The target is toxin CcdB from Campylobacterota.

Target sequence: MAQFDVYPNPNESSAALFPYLVDITNPLHDDLKLRVVVPLCSDGAAIRHLNPIFTIEGKAVYLSVMDIAGVPASLLSKAPVANLSEKHSEIIDAIDFLLNGF

Starting nanobody, numbered sequentially along its chain: QVQLQESGGGLVQPGGSLRLSCAASGFTFSDYDMRWYRQAPGEEREFVAFINSGGDSTNYADSVKGRFTISRDNGKNTLYLQMNSLKPEDTAVYFCVAAFSWQDVSWGQGTQVTVSS

The predicted pose of the binder on its target:
């Protein structure tokens, strides 16, 4: 698994609303059995300011930064469906905005 | 225990109107944003409308914008969807949805809306 890999959400009850998780964990932490993920939301309802929009598997999805979470690495057992490393600065800027306000 | 119970579905002709209701219990309704989703036969569930906890912010799928209106009554713990100018493409099961976290989403049982001549 690589940083910014996008995984299907394995939780069937929430997957229609949060279809994907993006793994933002730096590879230097790969010996931990935990990953830091940000859910990708299908309806844009969490957008207040500059939540980035991505296209994954032909669908518009929104980075839900307020839902950032640590999860067991075993949650990400399926193959990734995309990688967002090209969007690195957009993802970091959204997290910076959440934490710092600019 | 969280319960979401939709009602108001039925058979209606194209151009007609329906109002869906969703009775909510088992949680503090006024604290949470609410949503309507729908699912046509053989299709994935799709977003229809969103309303925030206070009722002052809404969002709609492009396919229903201008025809559907989401509203809520926090005093009655009830979510509404007013559907006007209905089209055959609106035929689906409509679900009331509460998201408590990205891992804890509750769905109602759904109510069938059929738009047919």
């Amino acid at each position: 698994m690589a940083q910014f890999d996008v995984y299907p959400n394995p939780n069937e009850s929430s997957a229609a609303l949060f279809p994907y998780l993006v793994d933002i964990t730096n590879p230097l932490h790969d010996d931990l059995k935990l990953r830091v993920v940000v859910p990708l939301c299908s309806d844009g309802a969490a957008i207040r300011h500059l939540n980035p929009i991505f296209t994954i598997e032909g669908k518009a999805v929104y980075l839900s930064v307020m839902d950032i979470a640590g999860v067991p690495a075993s949650l990400l057992s399926k193959a990734p469906v995309a990688n967002l490393s090209e969007k690195h600065s957009e993802i970091i800027d959204a997290i910076d905005f959440l934490l710092n306000g600019f | 225990q969280v319960q979401l119970q939709e009602s108001g579905g039925g058979l209606v002709q194209p151009g007609g109107s329906l109002r869906l209701s969703c009775a909510a219990s088992g949680f503090t309704f006024s604290d949470y944003d609410m949503r309507w989703y729908r699912q046509a036969p053989g299709e994935e569930r799709e977003f229809v409308a969103f309303i925030n906890s206070g009722g002052d912010s809404t969002n709609y799928a492009d396919s229903v914008k201008g025809r559907f209106t989401i509203s809520r009554d926090n005093g009655k713990n009830t979510l509404y969807l007013q559907m006007n100018s209905l089209k055959p493409e609106d035929t689906a099961v409509y679900f009331c949805v509460a998201a408590f976290s990205w891992q804890d989403v509750s769905w109602g049982q759904g109510t069938q809306v059929t738009v047919s001549s």

All structures and binding effects here are computed, and only experiments could confirm them.

What follows from changing the binder's CDR3 with A to E at position 99 and Q to D at position 103?

Result: Predicted binding is stronger, and this candidate becomes the working design. A99 only grazes target L17, whereas E99 rests against L17 and F18, despite the target's like-charged D67 nearby. D103 keeps a backbone hydrogen bond to target N11 and adds a side-chain one. Either change could be responsible.

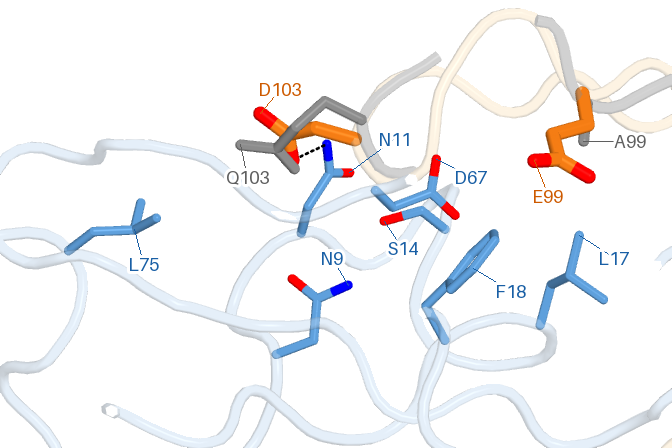
A to E at position 99 and Q to D at position 103 near target N11, L17, F18 and D67, with old side chains gray, new ones orange and target residues blue. Dashes in these pictures mark polar contacts in a single prediction; a bond that most other predictions lack is treated as absent in the text.

How do R to L at position 35, F to Q at 50, E to V at 99 and W to M at 102 fare together?

Result: The candidate is predicted to bind far worse, with no reliable placement on the target. Removing R35's salt bridge to target D43 and W102's broad hydrophobic packing may both contribute.

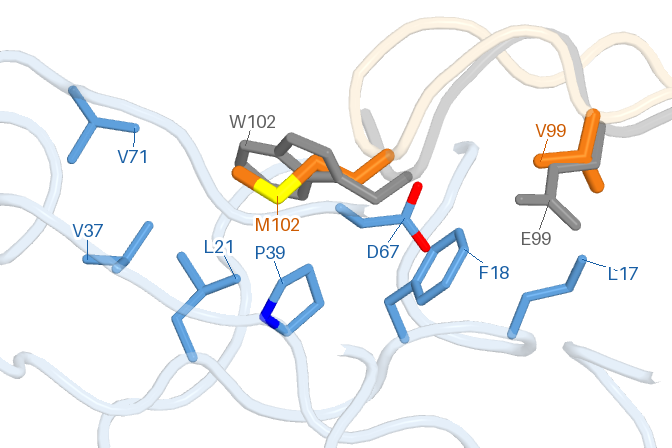
W to M at position 102 and E to V at 99, near target F18, L21 and P39.

What about F to Y at position 50, in CDR2?

Result: Predicted binding is about the same, so F50 stays. The hydroxyl-bearing ring still meets target A46 but no longer A45.

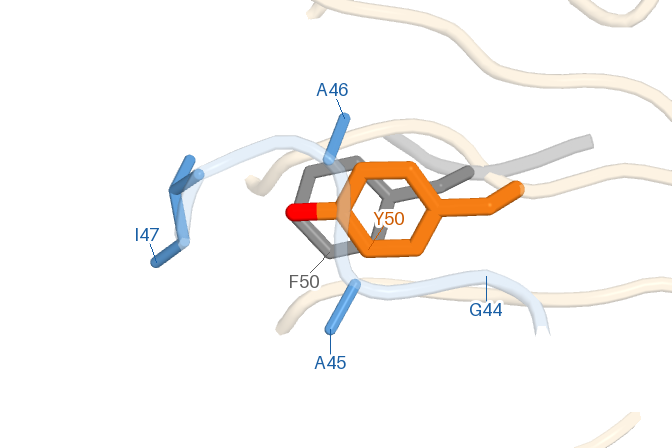
F to Y at position 50, near target A45 and A46.

Does D to E at position 103 matter?

Result: The two are comparable by the score, and D103 remains. The longer acid keeps only the backbone bond to target N11, suggesting the side-chain bond is dispensable.

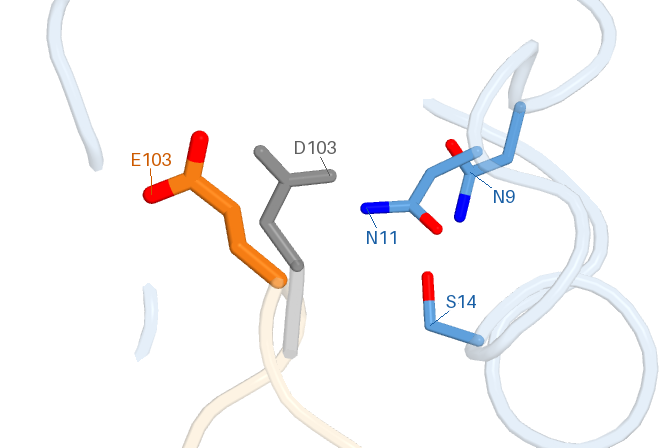
D to E at position 103, near target N11.

What does N to M at position 59, in CDR2, do?

Result: Predicted binding hardly moves, and N59 stays. Methionine lies against target G44 instead of A45. Binder F47 and F50 lose some packing while V97 and W107 reach target L17, possibly an even trade.

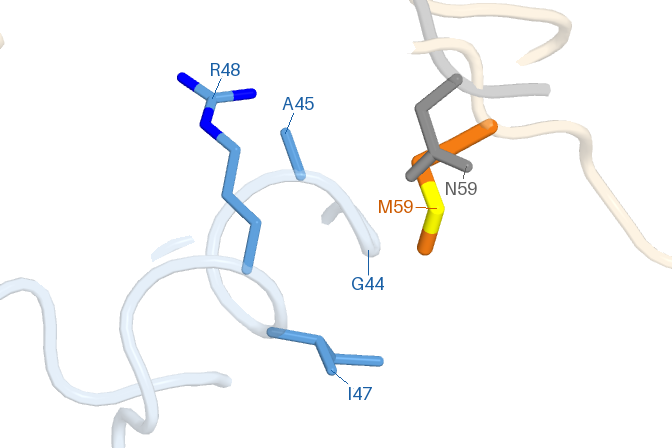
N to M at position 59, near target G44 and A45.

How does F to I at position 29, in CDR1, fare?

Result: It is predicted to bind better and becomes the working design. Neither side chain touches the target steadily. Binder N59 gains a hydrogen bond to the backbone of target A45, so the effect may be indirect.

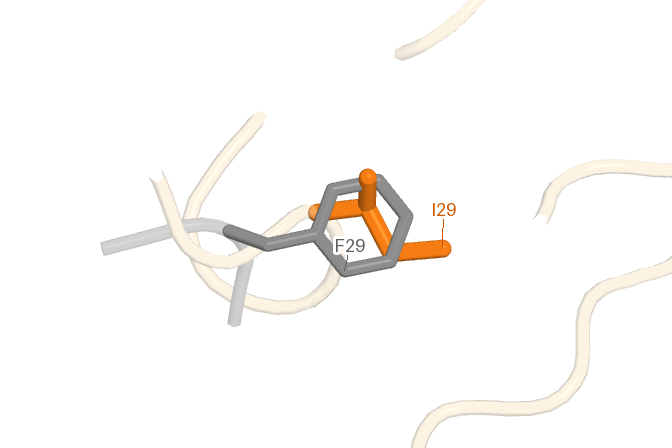
F to I at position 29, with no target residue close enough to draw.

What comes of I to F at position 29, G to S at 54, E to P at 99 and D to Q at 103?

Result: This candidate is far inferior by the score. Positions 29 and 54 make no steady contact. Proline retains target L17 but loses F18, and Q103 holds target N11 only by a backbone bond. Undoing earlier gains and constraining CDR3 with proline could both hurt.

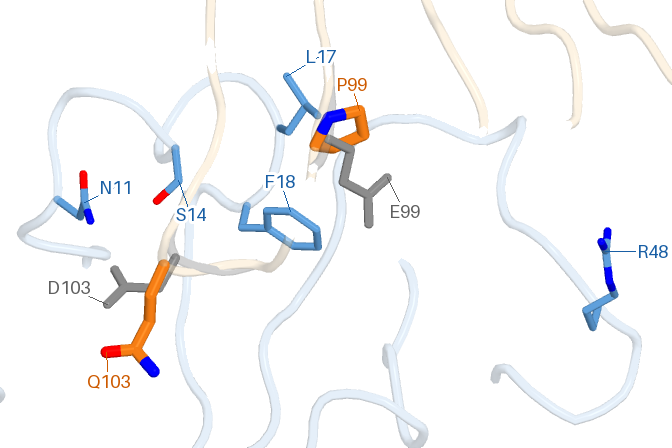
E to P at position 99 and D to Q at 103, near target N11, L17 and F18.

What about D to L at position 33, F to V at 50, E to V at 99 and D to L at 103?

Result: Predicted binding is far weaker. L33 loses a faint contact with target A46, V50 trades target A45 and A46 for I47, V99 loses target L17, and L103 no longer bonds to target N11. Binder F47 and N59 also release target A45, so the damage may be distributed.

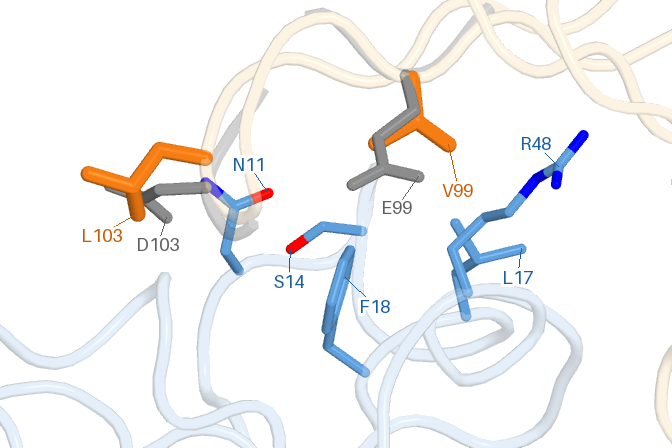
E to V at position 99 and D to L at 103, near target N11, L17 and F18.

With I29 in place, what does D to E at position 103 do?

Result: Predicted binding is essentially unchanged, and D103 stays. Glutamate gives up the side-chain bond to target N11, while its backbone bonds to both N11 and S13.

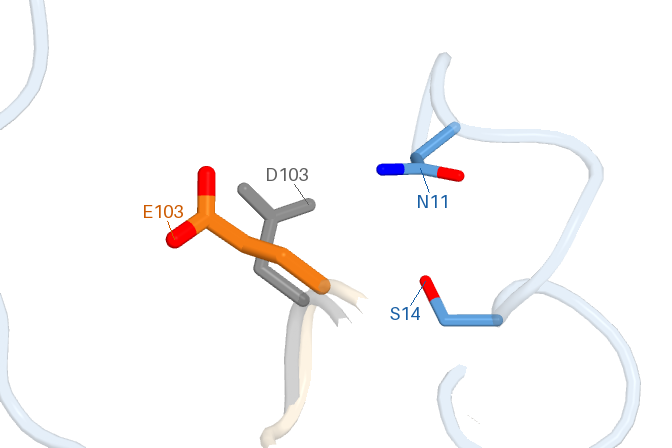
D to E at position 103, near target N11 and S14.

How do S to A at position 101 and D to F at 104, both in CDR3, fare?

Result: The candidate is predicted to bind far worse, and its placement is uncertain. The original residues only brush target F18 and S14, respectively, so their contacts do not explain the drop.

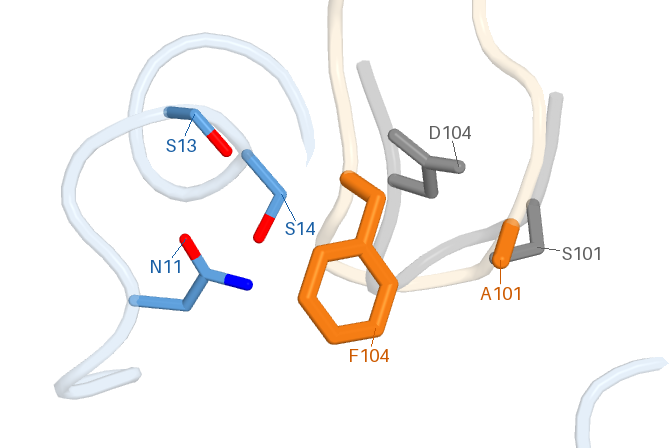
S to A at position 101 and D to F at 104, overlaid on the earlier pose near target S13 and S14.

What follows from R to K at position 35, in CDR1, with D to E at 103?

Result: Predicted binding is much weaker. E103 keeps its backbone bond to target N11 and is harmless alone, which implicates lysine. K35 preserves the salt bridge to target D43 but loses L17, and binder V105 loses target F18. Positive charge alone seems insufficient.

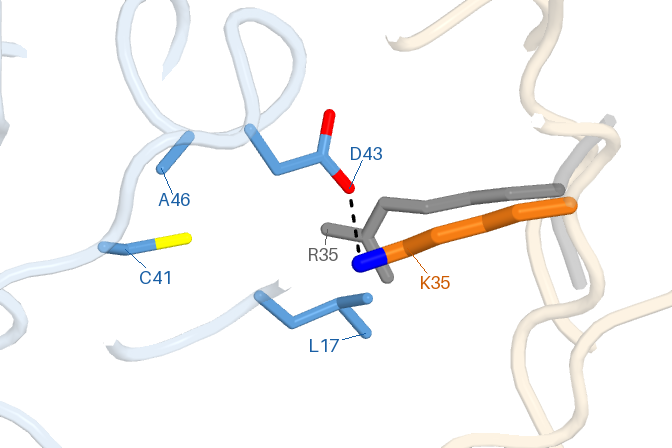
R to K at position 35, near target L17 and D43.

What comes of Y to A at position 32, D to N at 33, F to L at 100 and D to E at 103?

Result: Superior by the score, this candidate becomes the working design. Positions 32 and 100 have no steady target contact before or after, and 33 still grazes target A46. E103 lacks the side-chain bond to target N11, and binder W107 loses its bond to target S13. These contacts leave the gain unexplained.

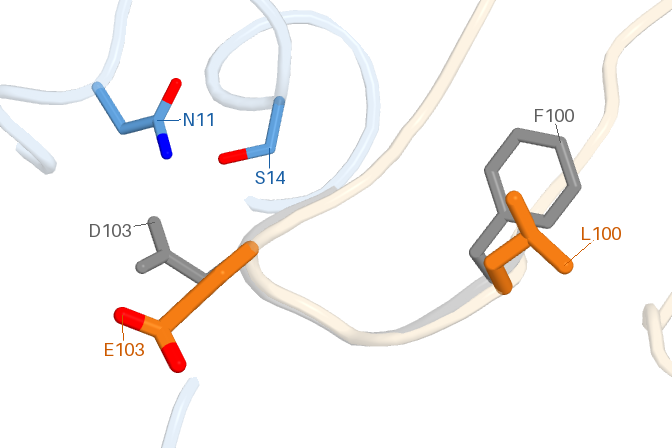
D to E at position 103 and F to L at 100, with target N11 and S14.

What does E to R at position 99 do?

Result: The candidate is predicted to bind far worse and has no dependable pose. Although a positive charge near target D67 looks attractive, arginine may be too large for the space glutamate occupies against target L17 and F18.

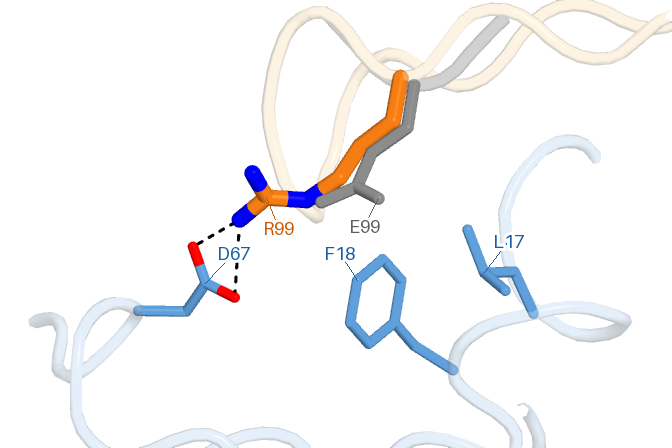
E to R at position 99, near target L17, F18 and D67.

How about R to A at position 35, F to I at 50, E to S at 99 and W to F at 102?

Result: By the score, this is far inferior. A35 loses the salt bridge to target D43, I50 loses target A46, S99 scarcely reaches target L17 and F18, and F102 loses target D67 and V71. Every side chain shrinks, probably leaving the interface underfilled.

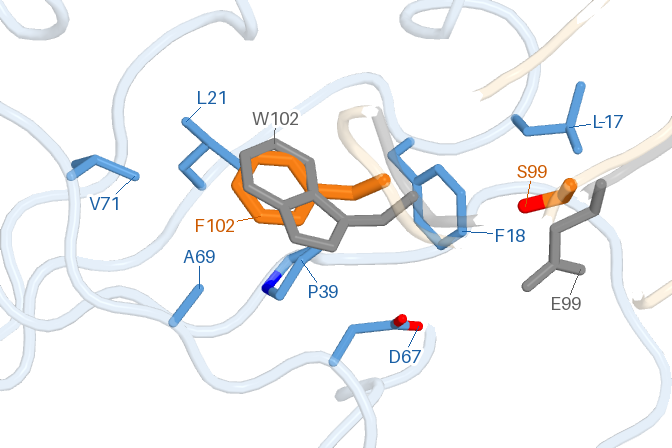
W to F at position 102 and E to S at 99, near target F18, D67 and V71.

Does V to A at position 105, in CDR3, matter?

Result: Predicted binding is weaker. Alanine still meets target S14 but no longer L17 or F18, and binder F47 and N59 lose target A45. New hydrogen bonds to target S13 apparently cannot replace the lost packing.

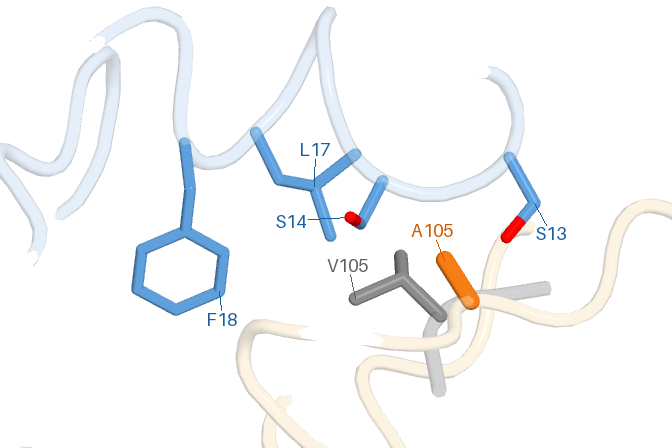
V to A at position 105, near target S14, L17 and F18.

What follows from E to W at position 99 with V to F at 105?

Result: Predicted binding is far weaker, with no trustworthy pose. Both original residues lie against target L17 and F18, where two bulky rings may crowd each other.

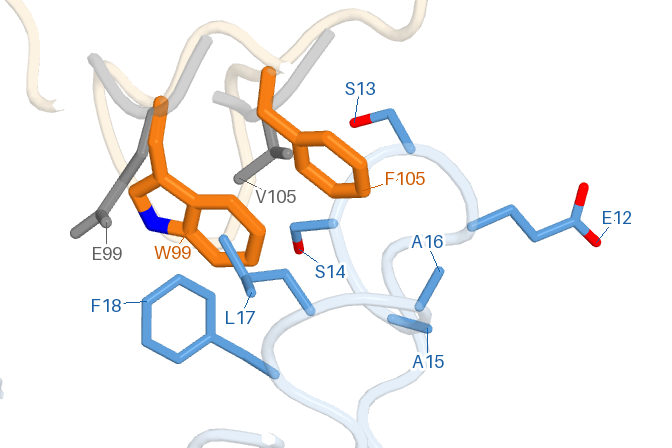
E to W at position 99 and V to F at 105, overlaid on the earlier pose near target L17 and F18.

What about F to V at position 50, S to T at 57, N to T at 59 and E to D at 103?

Result: This candidate is predicted to bind much worse. V50 loses target A46 and only skims A45, while T57 loses a faint contact with target R48. T59 preserves asparagine's contacts, and D103 regains the side-chain bond to target N11. The missing ring is a plausible cause, though that change is not isolated.

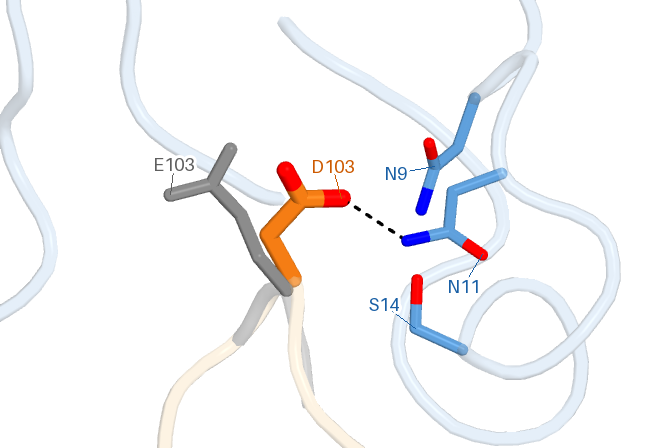
E to D at position 103, near target N9, N11 and S14.

The best design overall carries I29, A32, N33, E99, L100 and E103, and is predicted to bind far better than the start, with a confidently modelled interface.

Its sequence: QVQLQESGGGLVQPGGSLRLSCAASGFTISDANMRWYRQAPGEEREFVAFINSGGDSTNYADSVKGRFTISRDNGKNTLYLQMNSLKPEDTAVYFCVAELSWEDVSWGQGTQVTVSS

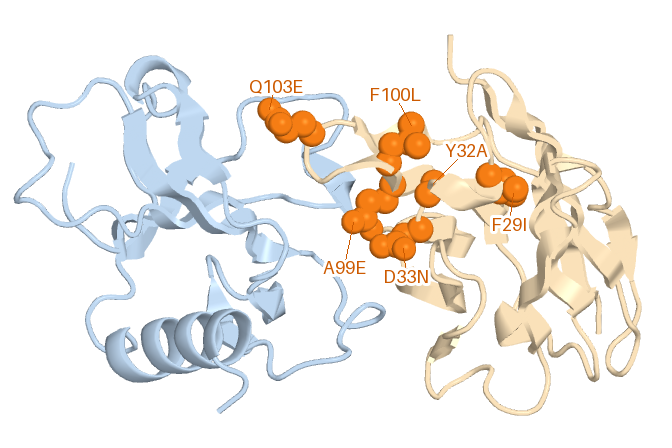
The final complex, with the target pale blue, the binder pale orange and side chains that differ from the start as orange spheres.

The predictions favor a large aromatic at binder position 102, where tryptophan covers target F18, L21, P39, A69 and V71. Against target L17 and F18, they favor medium-sized side chains: glutamate at binder position 99 and valine at 105. The target's loop from D43 to A46 suits arginine at binder position 35, supported by framework Y37 and F47, and an aromatic ring at 50. Binder position 103 accepts either acid, and 59 tolerates methionine.

The predictions argue against arginine at 99, alanine at 105 and lysine at 35. With less certainty, because the changes come in groups, they also discourage shrinking 50 or 102, placing bulky rings at both 99 and 105, and replacing the polar S101 and D104 with hydrophobic residues.